# Designing a binder for the GGDEF domain-containing protein of *Ferroacidibacillus organovorans*

The target is a GGDEF domain-containing protein from *Ferroacidibacillus organovorans*; the sequence used may be one domain of it.

Target sequence: MEQTRIFQALNRSVEMNGDAPLSIAIFDIDNFKEINDSFGHAVGDKVLQEISRRVIASFDPLIEVYFARYGGEEFVLATRNNVEGFIQWCERIRLEIAGTPVQASQQAIPVTVSVGITSQFQHIESNLISRMLQEADEAMYHAKRSGKNRTMCM

Starting binder: MSEEELREEIKELLDKVKEEANREIEELKRERGEVSDEELREVRIKVYERAGKVADEFAEEHGVKAMPLIHFKKGEISVDFSLERKKEER

Here is the predicted structure of the unmutated complex.
């Protein structure tokens, strides 16, 4: 159900003249409940804010990107440009997050994310965004089950 | 409040976020001729944070799920959203 609603929003915004490829990535913060439990929800909120800032800051401003919160600790990225570069880009973001702890209050908090990616190279049909979100979510879940802090592509 | 009324209200709130962001970009262009990549990234981060806050507050106030979808395009930002009433689990 939640995926269906983001699908409707993506369709309205990704609309039209859309013969270009589409890539969708879902990022999920690893062990976010443990971060909240250990440091409190105020620190968890700062972690969310900082991770989001890093993801947005990593975008080439010349690249057209769709960005959405997908849940409490999940984010969706989508682009119609440079599909191969998009995977490498997501990998660089994941590694940067893993390599630089989040400074929250007076604490340096190690954080990682798990990432699921899918791409479509053909004409975009209305129901394909819902399927792509499901594929990216499944890939992200596999990343988490495989040890977290990694990217899986479908 | 009907689902249509809820959608209209959150749309108005998020349209304000979009309008403020695009005004900031236009002011930077007016002052400096062009917007630097760094300045544009800063505006994009502000939009994300404000849209998220608006959606979270709206969701709590009305007992709904609300999520902004932000489209970053060269020199322009648009904000859309998804909206769903909270339901029993399925």

Every structure and every outcome below was computed, not measured, so experiments could tell a different story.

## The middle of helix 2 and the first strand

The first candidate carried two substitutions in the binder, Y48→W and M67→V. Y48, on helix 2, hydrogen-bonded to the target's S52 and packed against S52, I56 and F67. M67, on strand 1, packed against the target's I6 and R69. The candidate outperformed the starting design in silico and became the template. W48 kept all of Y48's contacts and extended them to the target's A68, R69 and F75, while V67 kept only I6. The larger aromatic surface of tryptophan probably helped, though the two changes were not separated.

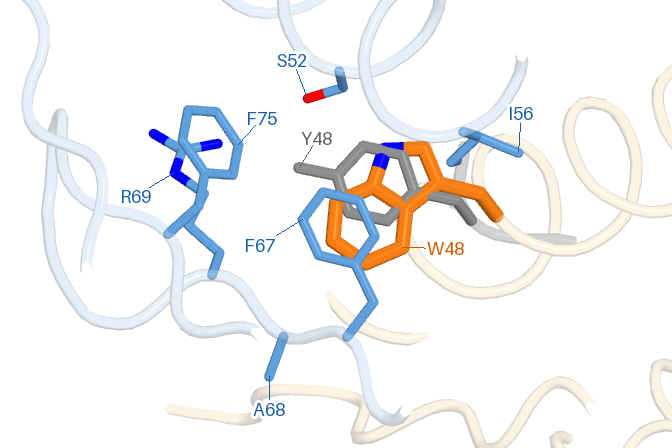
Close-up of Y48→W, with the old side chain in gray, the new one in orange and the target's S52, I56, F67, A68, R69 and F75 in blue. In every panel, a dashed line is a polar contact in that particular model; the description keeps to bonds found in a majority of the models.

Next came R44→D on helix 2 with L69→I on strand 1. R44 made light contact with the target's I56, F59, D60 and P61, and L69 packed against A9, L10 and A68. This candidate came out behind in the prediction, and the template stayed as it was. D44 kept only a slight touch on I56, and I69 held on to A68 alone. Two losses may have added up: a positive charge near the target's D60, and nonpolar contact with A9 and L10.

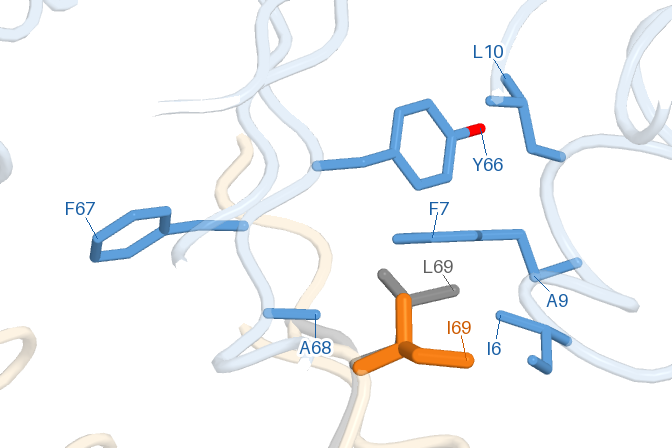
Close-up of L69→I, with the target's I6, F7, A9, L10, Y66, F67 and A68.

## The helix 2 edge near P61, and position 71

Two polar helix 2 residues were then made hydrophobic: D37→L and R41→I. D37 packed against the target's P61. R41 packed against A57 and its side chain hydrogen-bonded to that residue's backbone. Predicted affinity was essentially unchanged, so the template was kept. L37 still packed on P61 and I41 still packed on A57, but the hydrogen bond was gone. Added nonpolar surface may have offset that loss; the pair cannot show which position mattered.

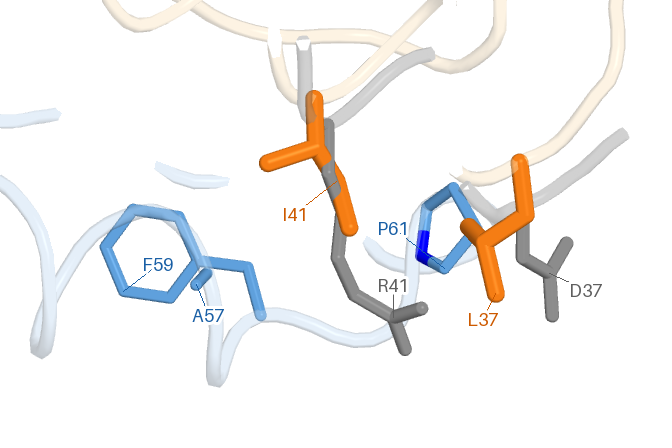
Close-up of R41→I and D37→L, with the target's A57, F59 and P61.

Position 37 was changed again, this time D37→N, together with H71→K on strand 1. H71 hydrogen-bonded to the target's E64 and packed against E64 and Y66. The candidate came out ahead in the prediction and replaced the template. N37 still packed on P61. K71 kept the packing on E64 and Y66 and formed a salt bridge with E64, a natural match of opposite charges and a likely contributor. Elsewhere, K74 gained backbone pairing with P61, while F72 lost its packing on I56 and F67.

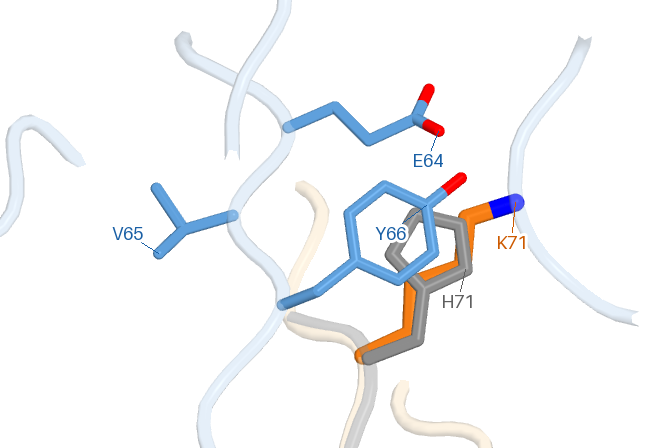
Close-up of H71→K, with the target's E64, V65 and Y66.

## The start of strand 1

E49→N, on helix 2, was paired with P68→L, on strand 1. E49 only grazed the target's Q49, and P68 lay lightly against F67, A68 and R69. The candidate underperformed the template in silico and was dropped. N49 touched Q49 as weakly as before. L68 gained backbone pairing with R69, but the binder's K65 lost its salt bridge with the target's E2, and S82 lost its packing on I6. Losing a charge pair is one plausible cost.

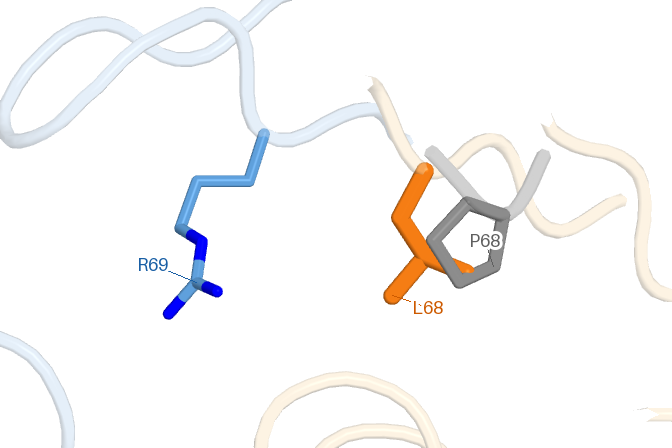
Close-up of P68→L, with the target's R69.

P68→L returned alongside K65→D. In the template, K65 formed the salt bridge with the target's E2. Predicted affinity decreased sharply, and the template stood. D65 paired with the target's R5 instead, L68 again gained backbone pairing with R69, and the binder's D56 formed a salt bridge with R69. These gains make the size of the drop hard to explain from contacts; reversing the charge opposite E2 may be part of it.

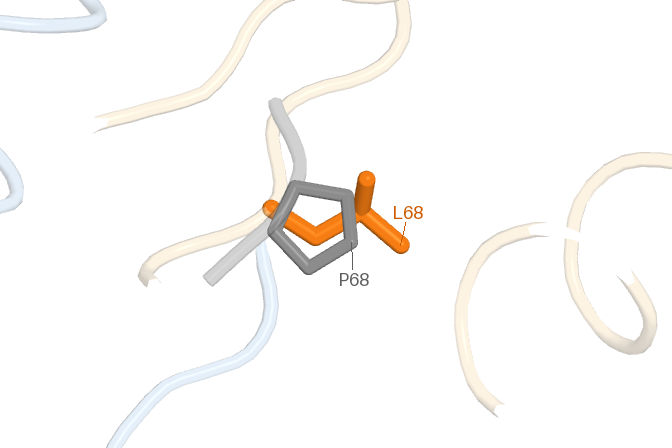
Close-up of P68→L, with no target residue close enough to be drawn.

## Hydrophobic positions on helix 2 and strand 1

I45→R and F72→L were tried together. I45, on helix 2, packed against the target's R53 and I56. F72, on strand 1, packed against F59, and its backbone paired with V65. The candidate fell far behind in the prediction, leaving the template in place. The model did not settle on a reliable placement for the binder, so no new contacts can be read. Arginine put a positive charge beside the target's R53, which probably hurt, but the share owed to F72→L is unknown.

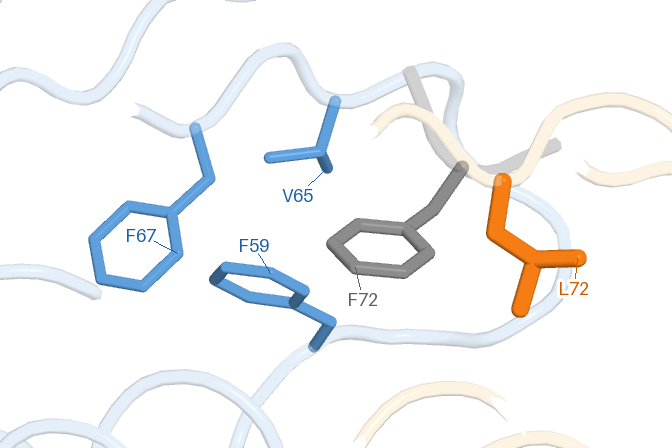
Close-up of F72→L, with the variant laid onto the earlier design's pose and the target's F59, V65 and F67.

R41→L was combined with L69→M. R41 held its side-chain hydrogen bond to the backbone of the target's A57, and L69 now packed against I6, A9, L10 and Y66. In silico, the candidate underperformed by a wide margin and was not carried forward. L41 packed on I56 and A57 without the hydrogen bond. M69 shifted to F7, L10, Y66 and A68, giving up I6 and A9. Salt bridges from K65 to E2 and from D80 to R12 also disappeared, so lost charge pairing is a reasonable suspect.

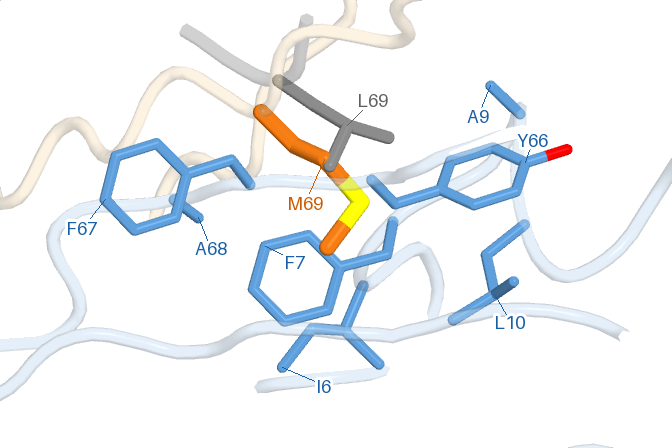
Close-up of L69→M, with the target's I6, F7, A9, L10, Y66, F67 and A68.

## Charged and polar positions around the edge

R7→D, on helix 1, was joined to K74→V, in the loop after strand 1. R7 had no lasting contact with the target, whereas the backbone of K74 paired with that of P61. Predicted affinity dropped heavily, and the template remained. D7 still made no lasting contact. V74 packed on the target's L62 but lost the pairing with P61, and the binder's K73 lost its salt bridge with E64. Those lost polar contacts may account for some of the fall.

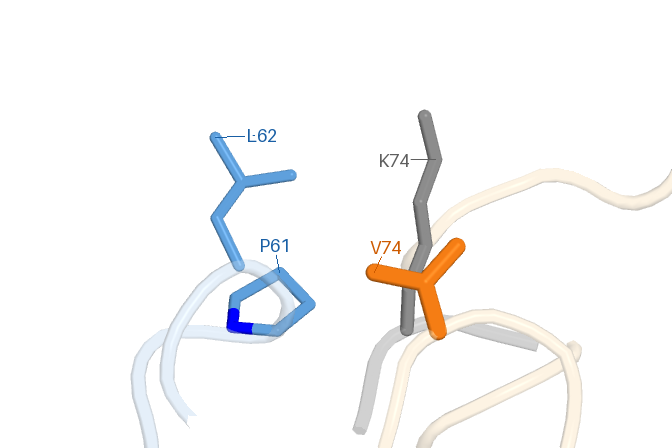
Close-up of K74→V, with the target's P61 and L62.

R41→Q was then tested with E49→R, both on helix 2. R41 made the same packing and hydrogen bond at the target's A57, and E49 merely grazed Q49. The candidate came out far behind in the prediction, and the template was retained. Q41 still packed on A57 but without the hydrogen bond, and R49 touched Q49 no more firmly than E49 had. The lost hydrogen bond may have contributed, yet so small a change in contacts does not explain so large a drop.

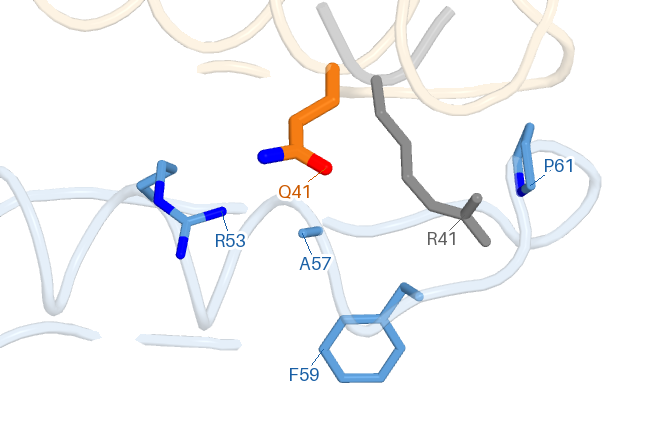
Close-up of R41→Q, with the target's R53, A57, F59 and P61.

K71→E and E84→L both altered charged positions. K71 packed on the target's E64 and Y66 and formed a salt bridge with E64; E84, on strand 2, packed on R5 and formed a salt bridge with it. Predicted affinity fell steeply, so neither change was kept. The binder had no dependable modelled placement. The likely reason is charge: E71 would face the target's E64 with a like charge, and L84 cannot pair with R5.

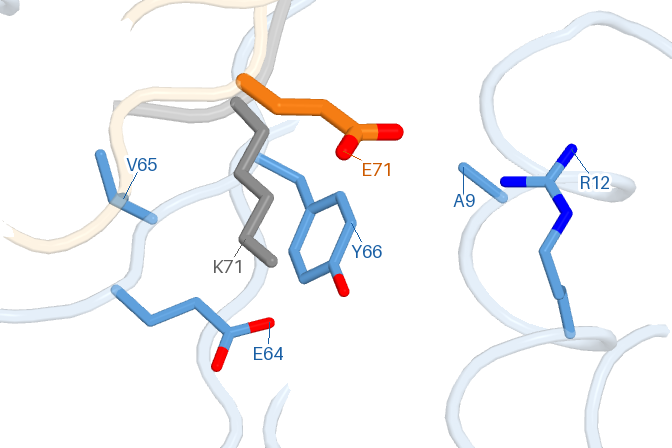
Close-up of K71→E, with the target's A9, R12, E64, V65 and Y66.

R44→Q and E84→Q each replaced a charge with a neutral amide. R44 lay lightly against the target's I56, F59, D60 and P61, and E84 held its salt bridge with R5. The candidate underperformed badly in silico, and the template was unchanged. Q44 touched only I56 and F59, and Q84 packed on R5 without a salt bridge. K65 also lost its bridge to E2. Weaker charge pairing fits the result, though R41 gained a side-chain hydrogen bond to the backbone of F59.

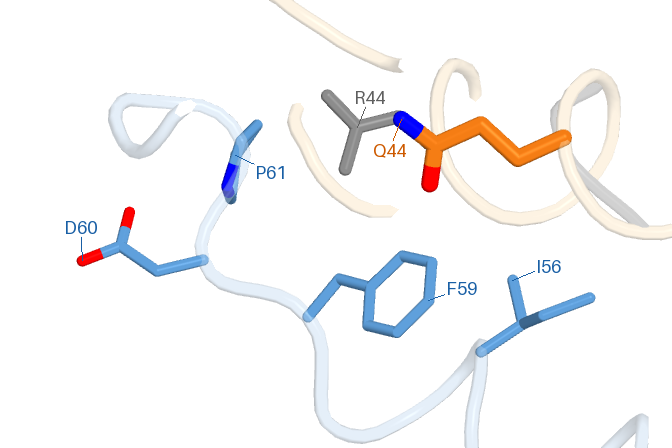
Close-up of R44→Q, with the target's I56, F59, D60 and P61.

## Position 48 again, and backbone pairing by strand 1

I45→V and W48→Y trimmed two helix 2 side chains. I45 packed on the target's R53 and I56, while W48 hydrogen-bonded to S52 and packed on S52, I56, F67, A68, R69 and F75. The candidate came out behind in the prediction, and the template held. V45 kept both of its contacts. Y48 kept the hydrogen bond but lost A68, R69 and F75, so the smaller aromatic surface is the likelier cause.

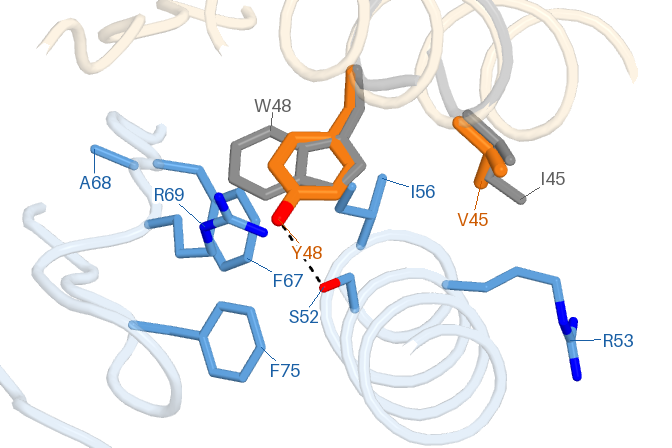
Close-up of W48→Y and I45→V, with the target's S52, R53, I56, F67, A68, R69 and F75.

I70→M and K74→G changed two residues whose recorded contacts ran through the backbone: I70 paired with the target's F67, and K74 with P61. Predicted affinity stayed about level, and the template was not replaced. M70 and G74 preserved both pairings. That may be why the side-chain changes mattered little, although opposing effects could have cancelled.

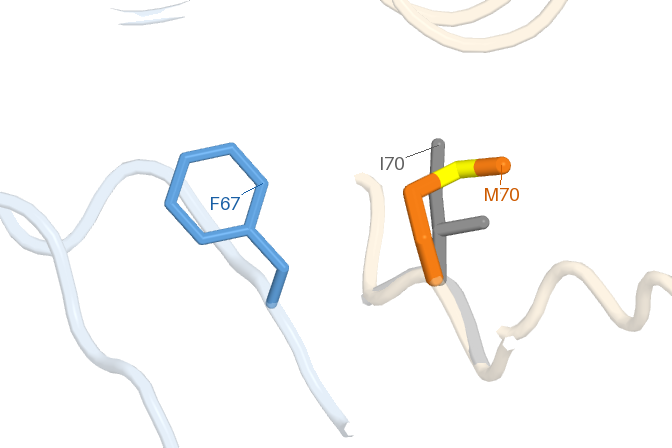
Close-up of I70→M, with the target's F67.

## Outer contacts and the face of strand 1

L40→Q, on helix 2, was combined with F81→L, on strand 2. L40 only brushed the target's P61, while the backbone of F81 hydrogen-bonded to R12. The candidate trailed the template by a large margin in silico and was set aside. Its placement could not be modelled reliably, so the contacts offer no explanation. Both changes reduced hydrophobic or aromatic character, which may have mattered.

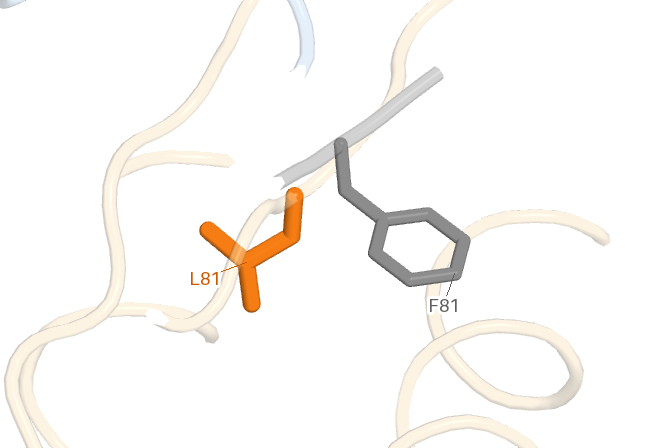
Close-up of F81→L, with no target residue close enough to be drawn.

E49→D accompanied K71→Q. E49 grazed the target's Q49, and K71 held its packing on E64 and Y66 plus the salt bridge with E64. Predicted affinity decreased greatly, and the template stayed. D49 lost its faint contact. Q71 packed on the same two residues and hydrogen-bonded to both, but could not supply a positive charge, and K73 lost its own salt bridge with E64. Weaker charge pairing at E64 is the plausible reason.

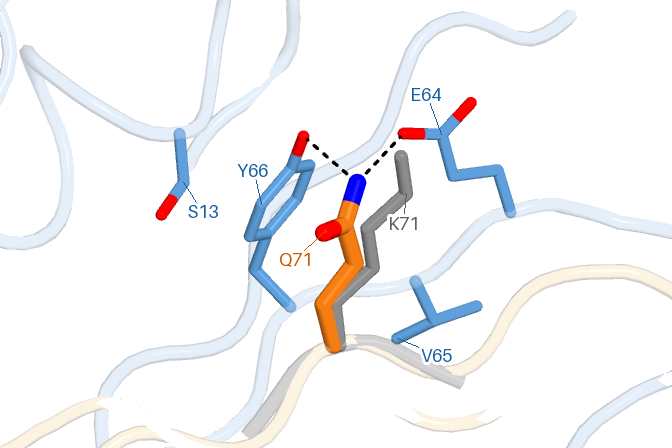
Close-up of K71→Q, with the target's S13, E64, V65 and Y66.

L69→I returned with K74→R. L69 packed on the target's I6, A9, L10 and Y66, and the backbone of K74 paired with P61. The candidate came out far behind in the prediction and was not adopted. I69 again packed only on A68. R74 kept the backbone pairing and added packing on L62, but the salt bridge from K73 to E64 was lost. Reduced nonpolar contact at position 69 probably contributed.

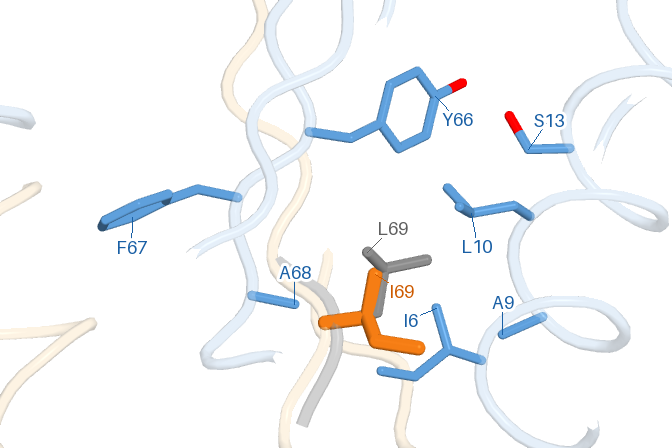
Close-up of L69→I, with the target's I6, A9, L10, S13, Y66, F67 and A68.

L40→Y was paired with F72→M. L40 brushed the target's P61; F72 packed on F59 and paired through its backbone with V65. In silico the candidate underperformed severely, and the template survived intact. Again the model gave no trustworthy placement. Methionine lacks the aromatic ring of F72, a possible cause, but L40→Y was not tested apart from it.

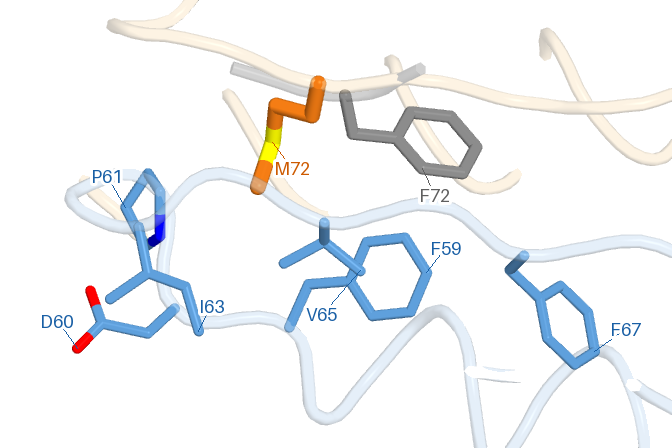
Close-up of F72→M, with the target's F59, D60, P61, I63, V65 and F67.

## The best design

The overall best was the candidate that brought in N37 and K71, on top of W48 and V67. Its predicted affinity was far above that of the starting design.

Final binder: MSEEELREEIKELLDKVKEEANREIEELKRERGEVSNEELREVRIKVWERAGKVADEFAEEHGVKAVPLIKFKKGEISVDFSLERKKEER

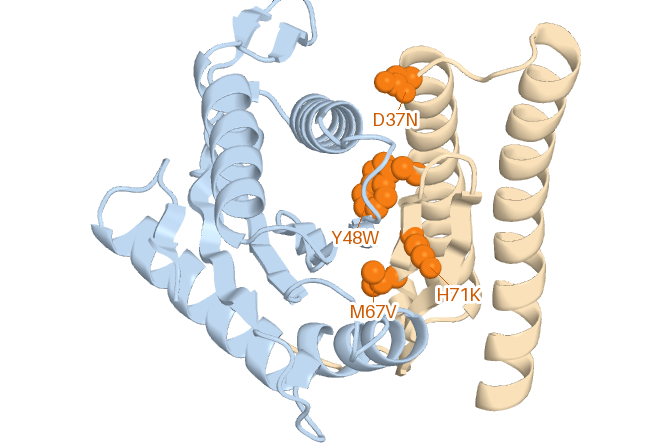
The whole final complex, with the target in pale blue, the binder in pale orange and the side chains that differ from the start as orange spheres.

## What this target wants from a binder

The predictions favor a broad aromatic side chain at position 48, where tryptophan spans the target's S52, I56, F67, A68, R69 and F75. Tyrosine was on the weaker side of both comparisons, each time with a second change present. Nearby, position 45 suits a nonpolar residue against R53 and I56; arginine is best avoided.

On strand 1, position 69 favors leucine, which reaches the target's I6, A9, L10 and Y66. Isoleucine and methionine both appeared only in weaker candidates, so shape seems to matter as well as hydrophobicity. Phenylalanine is the safer choice at 72, though its replacements were never tested alone. At 70 and 74, backbone pairing with F67 and P61 appears worth protecting; methionine and glycine there, together, were tolerated.

Charge should complement the target. Position 71 favors lysine opposite E64, and neither glutamate nor a neutral glutamine did as well. Glutamate at 84 suits R5, and lysine at 65 suits E2. A positive residue at 44, near D60, also looks preferable, with the caveat that every test there included another change.

The rim is less clear. Position 37 accepted asparagine in the best design, and leucine there, alongside R41→I, was neutral. That same pair shows that the hydrogen bond from R41 to A57 can be lost without a predicted penalty in some contexts, even though leucine and glutamine at 41 appeared in much weaker candidates. Changes at 40, 49 and 68 brought no gain in any combination tried, so the predictions favor leaving them alone until each is tested singly.